Biochemist: The target is a coral beta/gamma crystallin 'Greek key' domain-containing protein, from Acroporidae. Its surface mixes aromatic rings and prolines with polar and charged groups, so how does a nanobody cover the greasy parts without stranding a charge away from water?

The target sequence is: MSLILHDTRGASKDFQDSVTDLRSIATFVKASVREGTWIFYKFKDFNNTTNNKQTWRKVVKPGKDEVDISDFNGSVFLLPQKSEGIVLFQHAHYGGPSRYYNDHCDDVNPDFPHETLAGASSAIIFGGTFEVFTEVAGGGESSTLTESEYPTPEAMKVVTHKIRSIRKTR

The starting nanobody is: QLQLVESGGGLVQAGGSMRLSCAASRNISPYVMGWHRQAPGKQRELVAKIAFDTTYYADSVKGRFTISRDNTKNTVYLQMNSLKVEDTAVYYCAAEDLLGFKPYWGQGTQVTVSS

Predicted starting complex, target first:
Amino acid sequence: MSLILHDTRGASKDFQDSVTDLRSIATFVKASVREGTWIFYKFKDFNNTTNNKQTWRKVVKPGKDEVDISDFNGSVFLLPQKSEGIVLFQHAHYGGPSRYYNDHCDDVNPDFPHETLAGASSAIIFGGTFEVFTEVAGGGESSTLTESEYPTPEAMKVVTHKIRSIRKTR
Amino acid sequence: QLQLVESGGGLVQAGGSMRLSCAASRNISPYVMGWHRQAPGKQRELVAKIAFDTTYYADSVKGRFTISRDNTKNTVYLQMNSLKVEDTAVYYCAAEDLLGFKPYWGQGTQVTVSS
Repeated sequence: MSLILHDTRGASKDFQDSVTDLRSIATFVKASVREGTWIFYKFKDFNNTTNNKQTWRKVVKPGKDEVDISDFNGSVFLLPQKSEGIVLFQHAHYGGPSRYYNDHCDDVNPDFPHETLAGASSAIIFGGTFEVFTEVAGGGESSTLTESEYPTPEAMKVVTHKIRSIRKTR
Repeated sequence: QLQLVESGGGLVQAGGSMRLSCAASRNISPYVMGWHRQAPGKQRELVAKIAFDTTYYADSVKGRFTISRDNTKNTVYLQMNSLKVEDTAVYYCAAEDLLGFKPYWGQGTQVTVSS
């Protein structure tokens, strides 16, 4: 699957996977997405910060038209090409480290390399149904999530704001 | 396919320091890099992880070990200070993609701490 990016001089470059630092390659301003779902981020490293905003990321799906990414040319993340599963992101608005799951997980925290920010703050579900929990091993508050994008803890309808465990319920 | 080669192990006196290196065959910036260790007769255990600027350490090594990465050299380091006899193990470099699909492992490097 491919992503084609165009720089300020009109030159193009193909990409087949995520890129943590687009600006180290060129100043890209337009994107053509042929296949896959790509998240473009304003900053490098997928906006790896706790104060993320909706205006700092842009989710782009395949289409015929070029997409303006002038404000989202720091990094790009390719979502899994799976029919089912959930991706958990450490920060809101799909920021920072992430992990794909298609099964039960009693504690997601070992999967995120951040000692002071436990758990996940956003998610994307490709298919299937997942329960998410604010404590390990199905503890705390829970919410049932279906195929959709969940950019914040509030969108996932959890009070404590961090997901610590998940169960695939289908 | 990502290949990982550890180096820098050897014999060191208790209280000493040692730095391990892990050279990768490809760009490591999209991976969660880590160090694990396995002492004789014990299970392999996580020592440290790094993704971007974010690090994690096992309690047994906090304050003594530092993980770092140099993306321009595709290399991950483990600086080990104040070494103890119980740090004796084979140390393995690991790489997991950001989605956790398939971990890659190095062959390991022996660290021996003598009293």

Structural biologist: Every structure and binding verdict here comes from computation, not experiment. Numbering runs sequentially along each chain, without an antibody scheme. Replacements are always in the binder, and each trial modifies the best design so far, the template.

Biochemist: Trial 1 makes L98→I and L99→R in CDR3. What happens?

Structural biologist: It scores below the template. Neither it nor the starting design has a reliably modelled position on the target, so contacts cannot explain the difference.

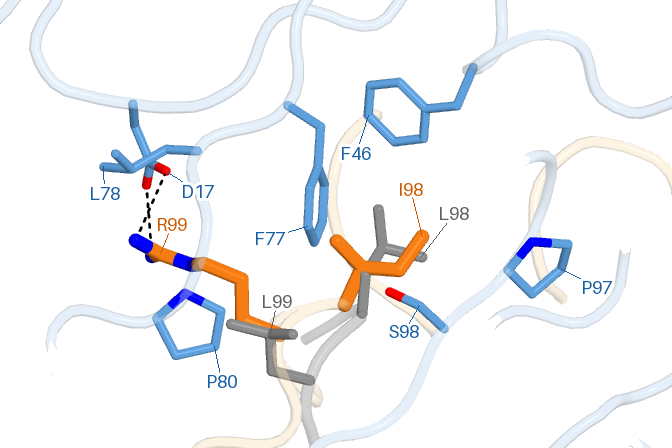
L98→I and L99→R near target F77, L78 and P80, with old side chains gray, new ones orange and target residues blue. Only one of the repeated predictions is pictured each time, with dashes for its possible hydrogen bonds; the text counts only contacts that most of the models share.

Biochemist: Trial 2 pairs V32→W in CDR1 with F52→R in CDR2.

Structural biologist: That is a predicted loss. One replacement adds bulk and the other trades a ring for a charge, but the placement remains too uncertain to blame either.

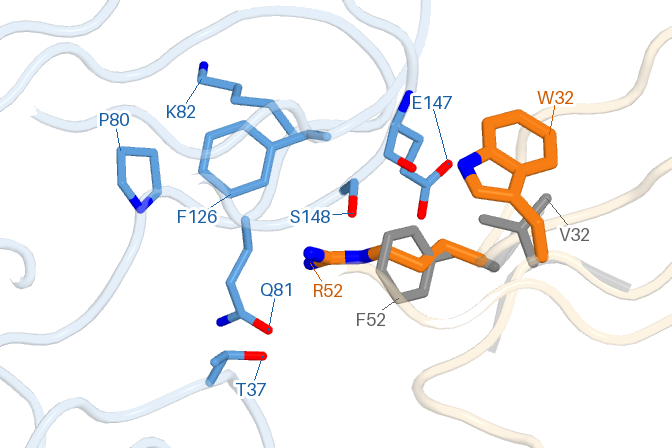
V32→W and F52→R near target P80, K82 and F126, with the old binder laid onto the new pose.

Biochemist: And trial 3, with A51→Y, T54→D and L99→F?

Structural biologist: It is predicted to bind more weakly. Adding two rings and an acid across CDR2 and CDR3 yields no trustworthy interface.

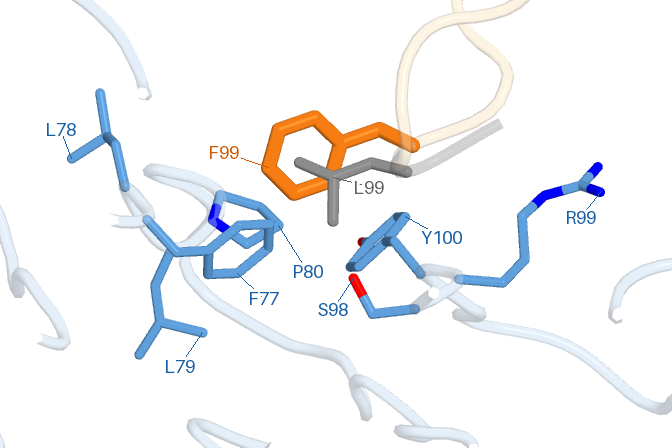
L99→F near target F77, P80 and Y100.

Biochemist: Trial 4 stays within CDR2: F52→T, T54→L and Y56→K.

Structural biologist: The variant scores below the template. It gives up two aromatic side chains, though I cannot tell what they would touch.

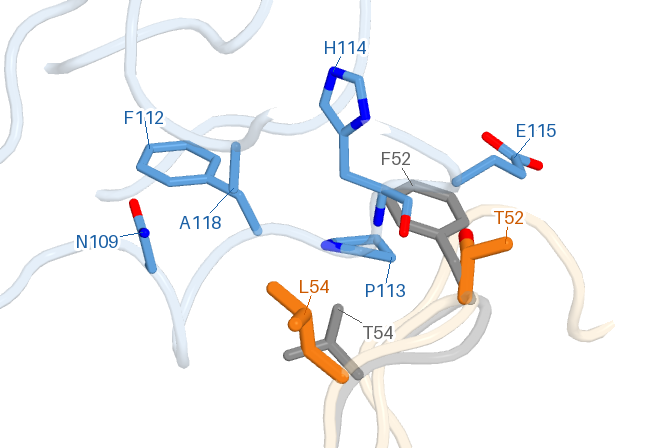
F52→T and T54→L near target P113, H114 and E115, with the old binder laid onto the new pose.

Biochemist: What about S29→F and F101→V in trial 5?

Structural biologist: A predicted loss. CDR1 gains a ring and CDR3 loses one, with no dependable contacts to interpret.

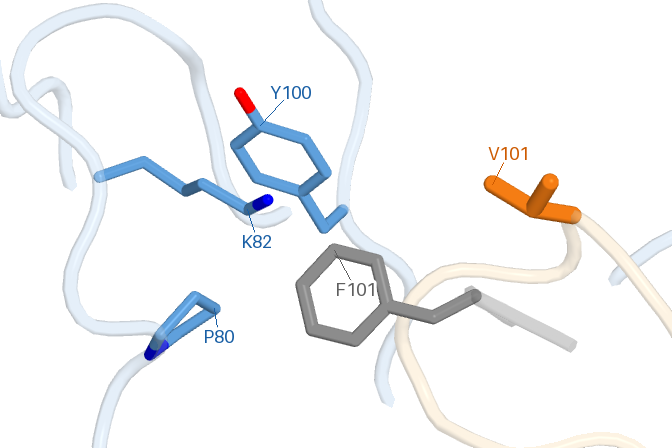
F101→V near target P80, K82 and Y100.

Biochemist: Trial 6 reverses a CDR3 charge with E96→R and adds L99→I.

Structural biologist: This is also predicted to bind more weakly. The docking is still unresolved, and the starting design remains the template.

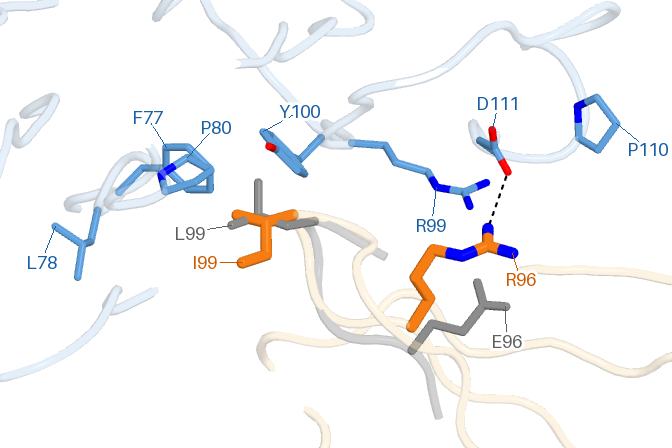
E96→R and L99→I near target P80, R99, Y100 and D111.

Biochemist: Trial 7 combines P30→L in CDR1 with A51→I in CDR2.

Structural biologist: It scores far above the template and takes its place. The binder now has a credible pose, with its L30 against target S18, T20 and F46, and its I51 against target P97 and P113. Isoleucine plausibly covers those proline rings better than alanine, while removing the binder's proline may free the CDR1 backbone. Their contributions cannot be separated.

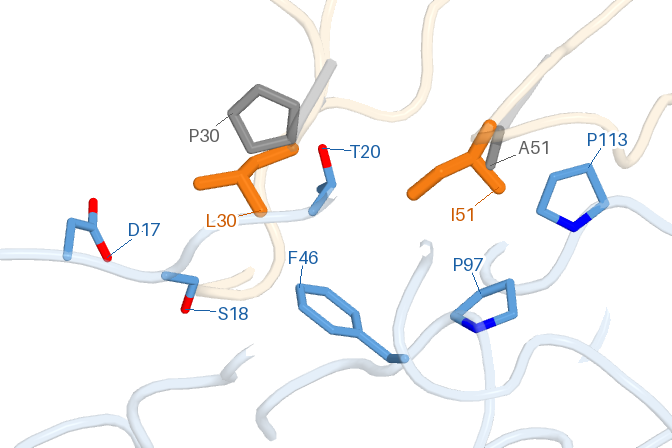
P30→L and A51→I near target S18, T20, F46, P97 and P113.

Biochemist: How does trial 8 fare, with F52→Y, E96→D and L98→I?

Structural biologist: It scores about level, so the template stays. Either ring at binder position 52 lies against target T20, D45, F46, N48, G96 and P97. Binder I98 keeps leucine's contacts with target F77 and S98 and its backbone hydrogen bond to Y100, and adds P80.

Binder E96 forms a salt bridge with target R99 but sits near the like-charged D111, whereas the shorter D96 only grazes R99. The bridge from binder K62 to target E115 also disappears. These changes may cancel, or each may matter little.

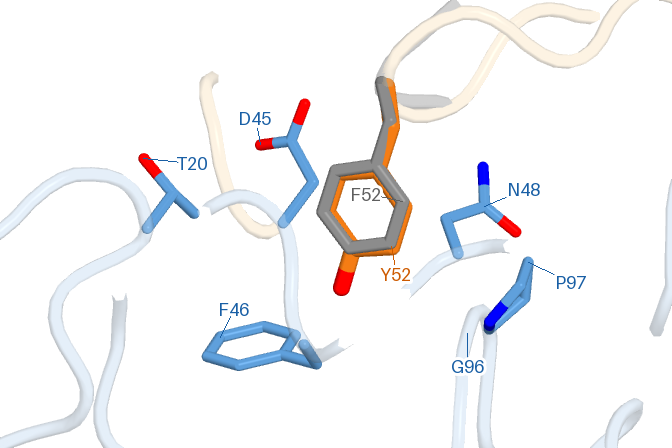
F52→Y near target D45, F46, N48 and P97.

Biochemist: Trial 9 makes I51→T, T54→N and L98→P.

Structural biologist: A large predicted loss, and the pose becomes unreliable. In the template, binder I51 covers two target prolines, T54 hydrogen-bonds to target N48, and L98 pairs its backbone with target Y100. Threonine offers less nonpolar surface than isoleucine, and proline lacks an amide hydrogen and restricts the backbone. Either could hurt, but neither is tested alone.

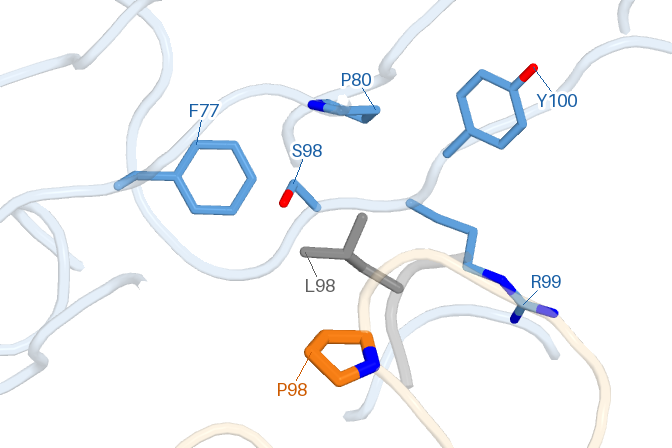
L98→P near target F77, S98 and Y100.

Biochemist: Trial 10 makes F52→Y, T54→N and F101→D.

Structural biologist: This is predicted to bind much more tightly, and all three replacements carry forward. Where binder T54 bonds to target N48 and rests against H114, N54 hydrogen-bonds to target N48, Q90 and the backbone of P113. Binder Y52 keeps the ring's contacts except target T20, and binder position 101 has no consistent partner before or after.

My inference is that asparagine's amide, both donor and acceptor, suits this polar spot. It is not isolated, though, and it does not rescue trial 9.

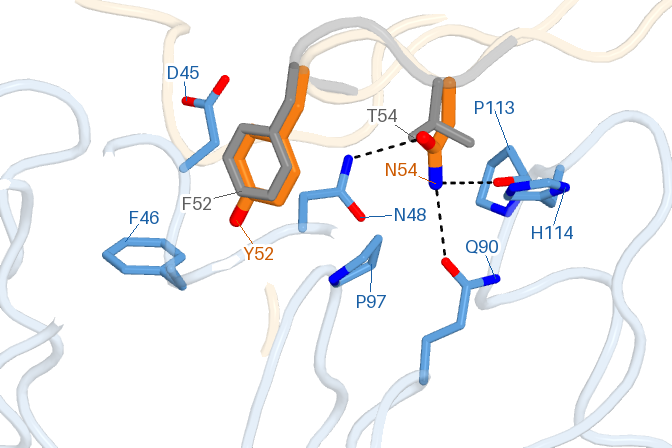
F52→Y and T54→N near target F46, N48, Q90 and P113.

Biochemist: What do V32→Y and K49→M do in trial 11?

Structural biologist: Together they score far below the template, leaving no convincing placement. Binder V32 and K49 both touch target P113, and K49 hydrogen-bonds to the backbone of target P110. Tyrosine may crowd that space, and methionine's side chain cannot donate the bond.

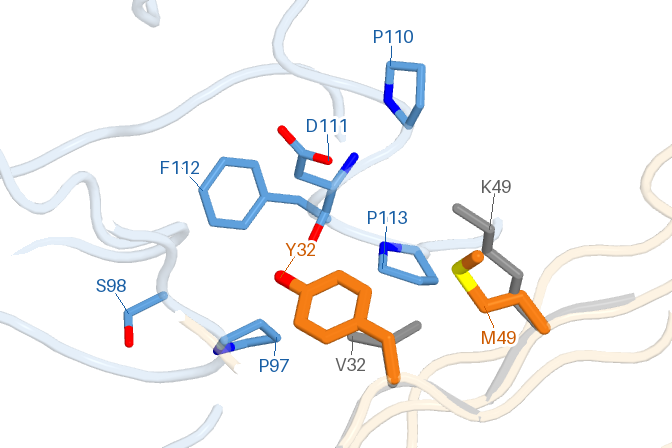
V32→Y and K49→M near target P110 and P113, with the variant laid onto the template's pose.

Biochemist: Trial 12 introduces two glutamines, Y52→Q and L99→Q.

Structural biologist: The predicted loss is large, and the binder no longer settles into a clear position. In the template, its Y52 covers the patch around target F46 and P97, while its L99 meets target P80 and Y100. Flexible, polar glutamine is probably a poor substitute against those rings, at one position or both.

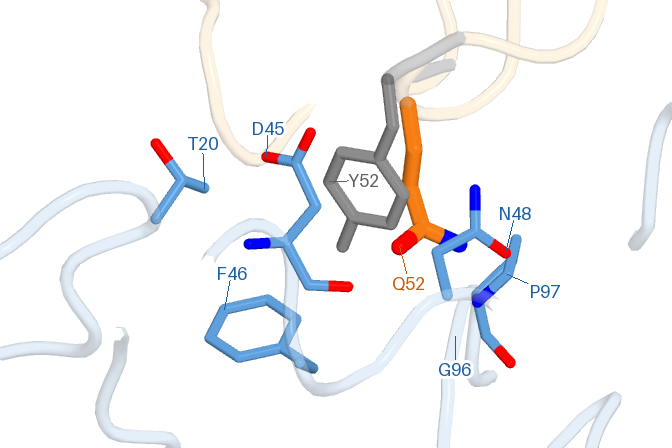
Y52→Q near target F46, N48 and P97, with the variant laid onto the template's pose.

Biochemist: And L30→N with T55→L, in trial 13?

Structural biologist: The prediction is essentially unchanged, and neither is kept. Binder L30 touches target S18 and F46, while N30 touches T20 and F46, so leucine seems dispensable. Binder position 55 bonds to target E115 backbone to backbone, which either residue can do. Binder S29 gains a hydrogen bond to target T20 and binder L98 reaches target R99, without evident net benefit.

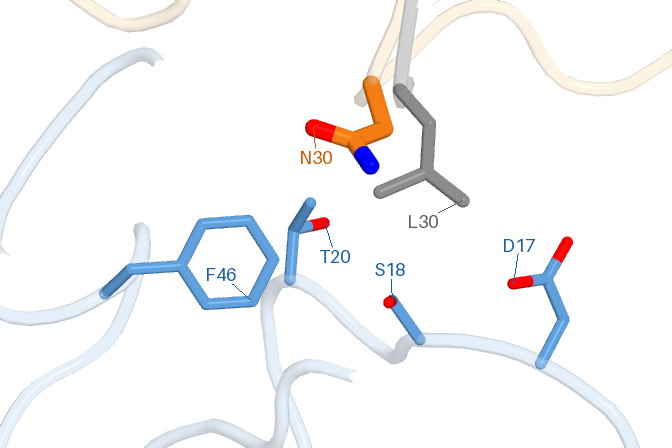
L30→N near target S18, T20 and F46.

Biochemist: Trial 14 introduces two phenylalanines, Y52→F and L98→F.

Structural biologist: It scores above the template and replaces it. Binder F52 touches the same residues as the tyrosine. Binder F98, like the leucine, lies against target F77 and P80 and keeps the backbone bond to Y100. Elsewhere, binder S29 gains a hydrogen bond to target T20, but that also appears in the level trial 13. A ring may fit beside target F77 more snugly, although the contacts do not settle the cause.

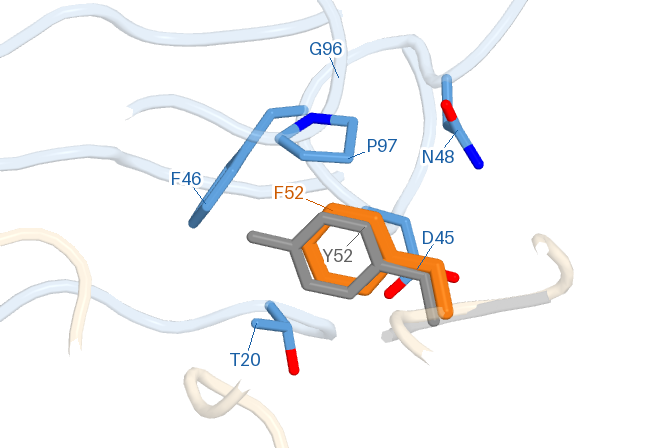
Y52→F near target D45, F46, N48 and P97.

Biochemist: Trial 15 makes K49→F, D97→L and G100→K.

Structural biologist: It is predicted to bind far more weakly, and its placement is uncertain. Phenylalanine cannot supply binder K49's hydrogen bond to target P110. Binder D97 and G100 only brush target R99, but removing an acid and adding a lysine beside that arginine may create repulsion.

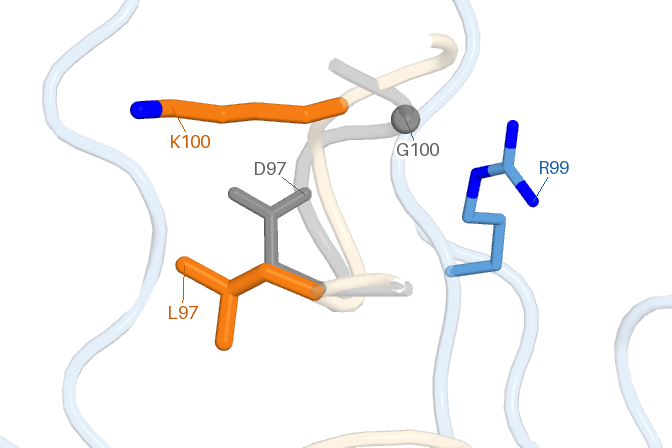
D97→L and G100→K near target R99, with the variant laid onto the template's pose.

Biochemist: Which design comes out best overall?

Structural biologist: The one from trial 14, which scores far above the start and has a confidently modelled interface. It carries P30→L, A51→I, T54→N, L98→F and F101→D.

Its sequence is: QLQLVESGGGLVQAGGSMRLSCAASRNISLYVMGWHRQAPGKQRELVAKIIFDNTYYADSVKGRFTISRDNTKNTVYLQMNSLKVEDTAVYYCAAEDFLGDKPYWGQGTQVTVSS

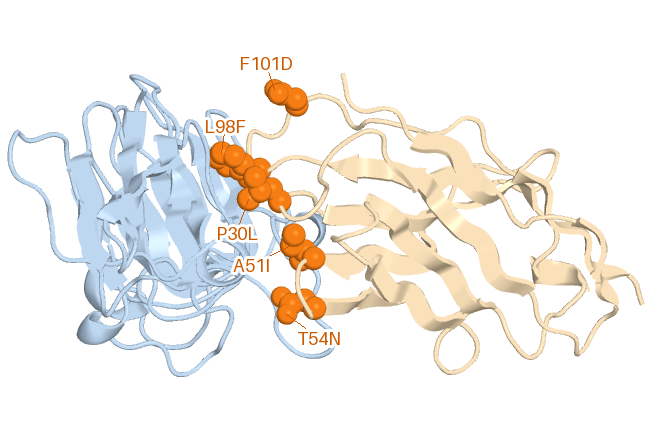
The whole final complex, with the target pale blue, the binder pale orange and side chains that differ from the start as orange spheres.

Biochemist: So what does this target want from a binder?

Structural biologist: The predictions favor nonpolar cover for its rings. That means isoleucine at binder position 51 against target P97 and P113, an aromatic at 52 against target F46, and a compact valine at 32 beside target P113. In CDR3, they favor hydrophobic F98 and L99 across target F77, P80 and Y100.

Around that core they favor hydrogen bonds: binder N54 to target N48, Q90 and P113, binder K49 to target P110, and backbone pairing from binder positions 55 and 98 to target E115 and Y100. Binder positions 30, 55 and 96 appear to tolerate some variation.

The predictions argue against proline at binder position 98, glutamine at 52 and 99, bulky rings at 32, losing the lysine at 49, and added positive charge near target R99. Each of those warnings rests on replacements made in combination.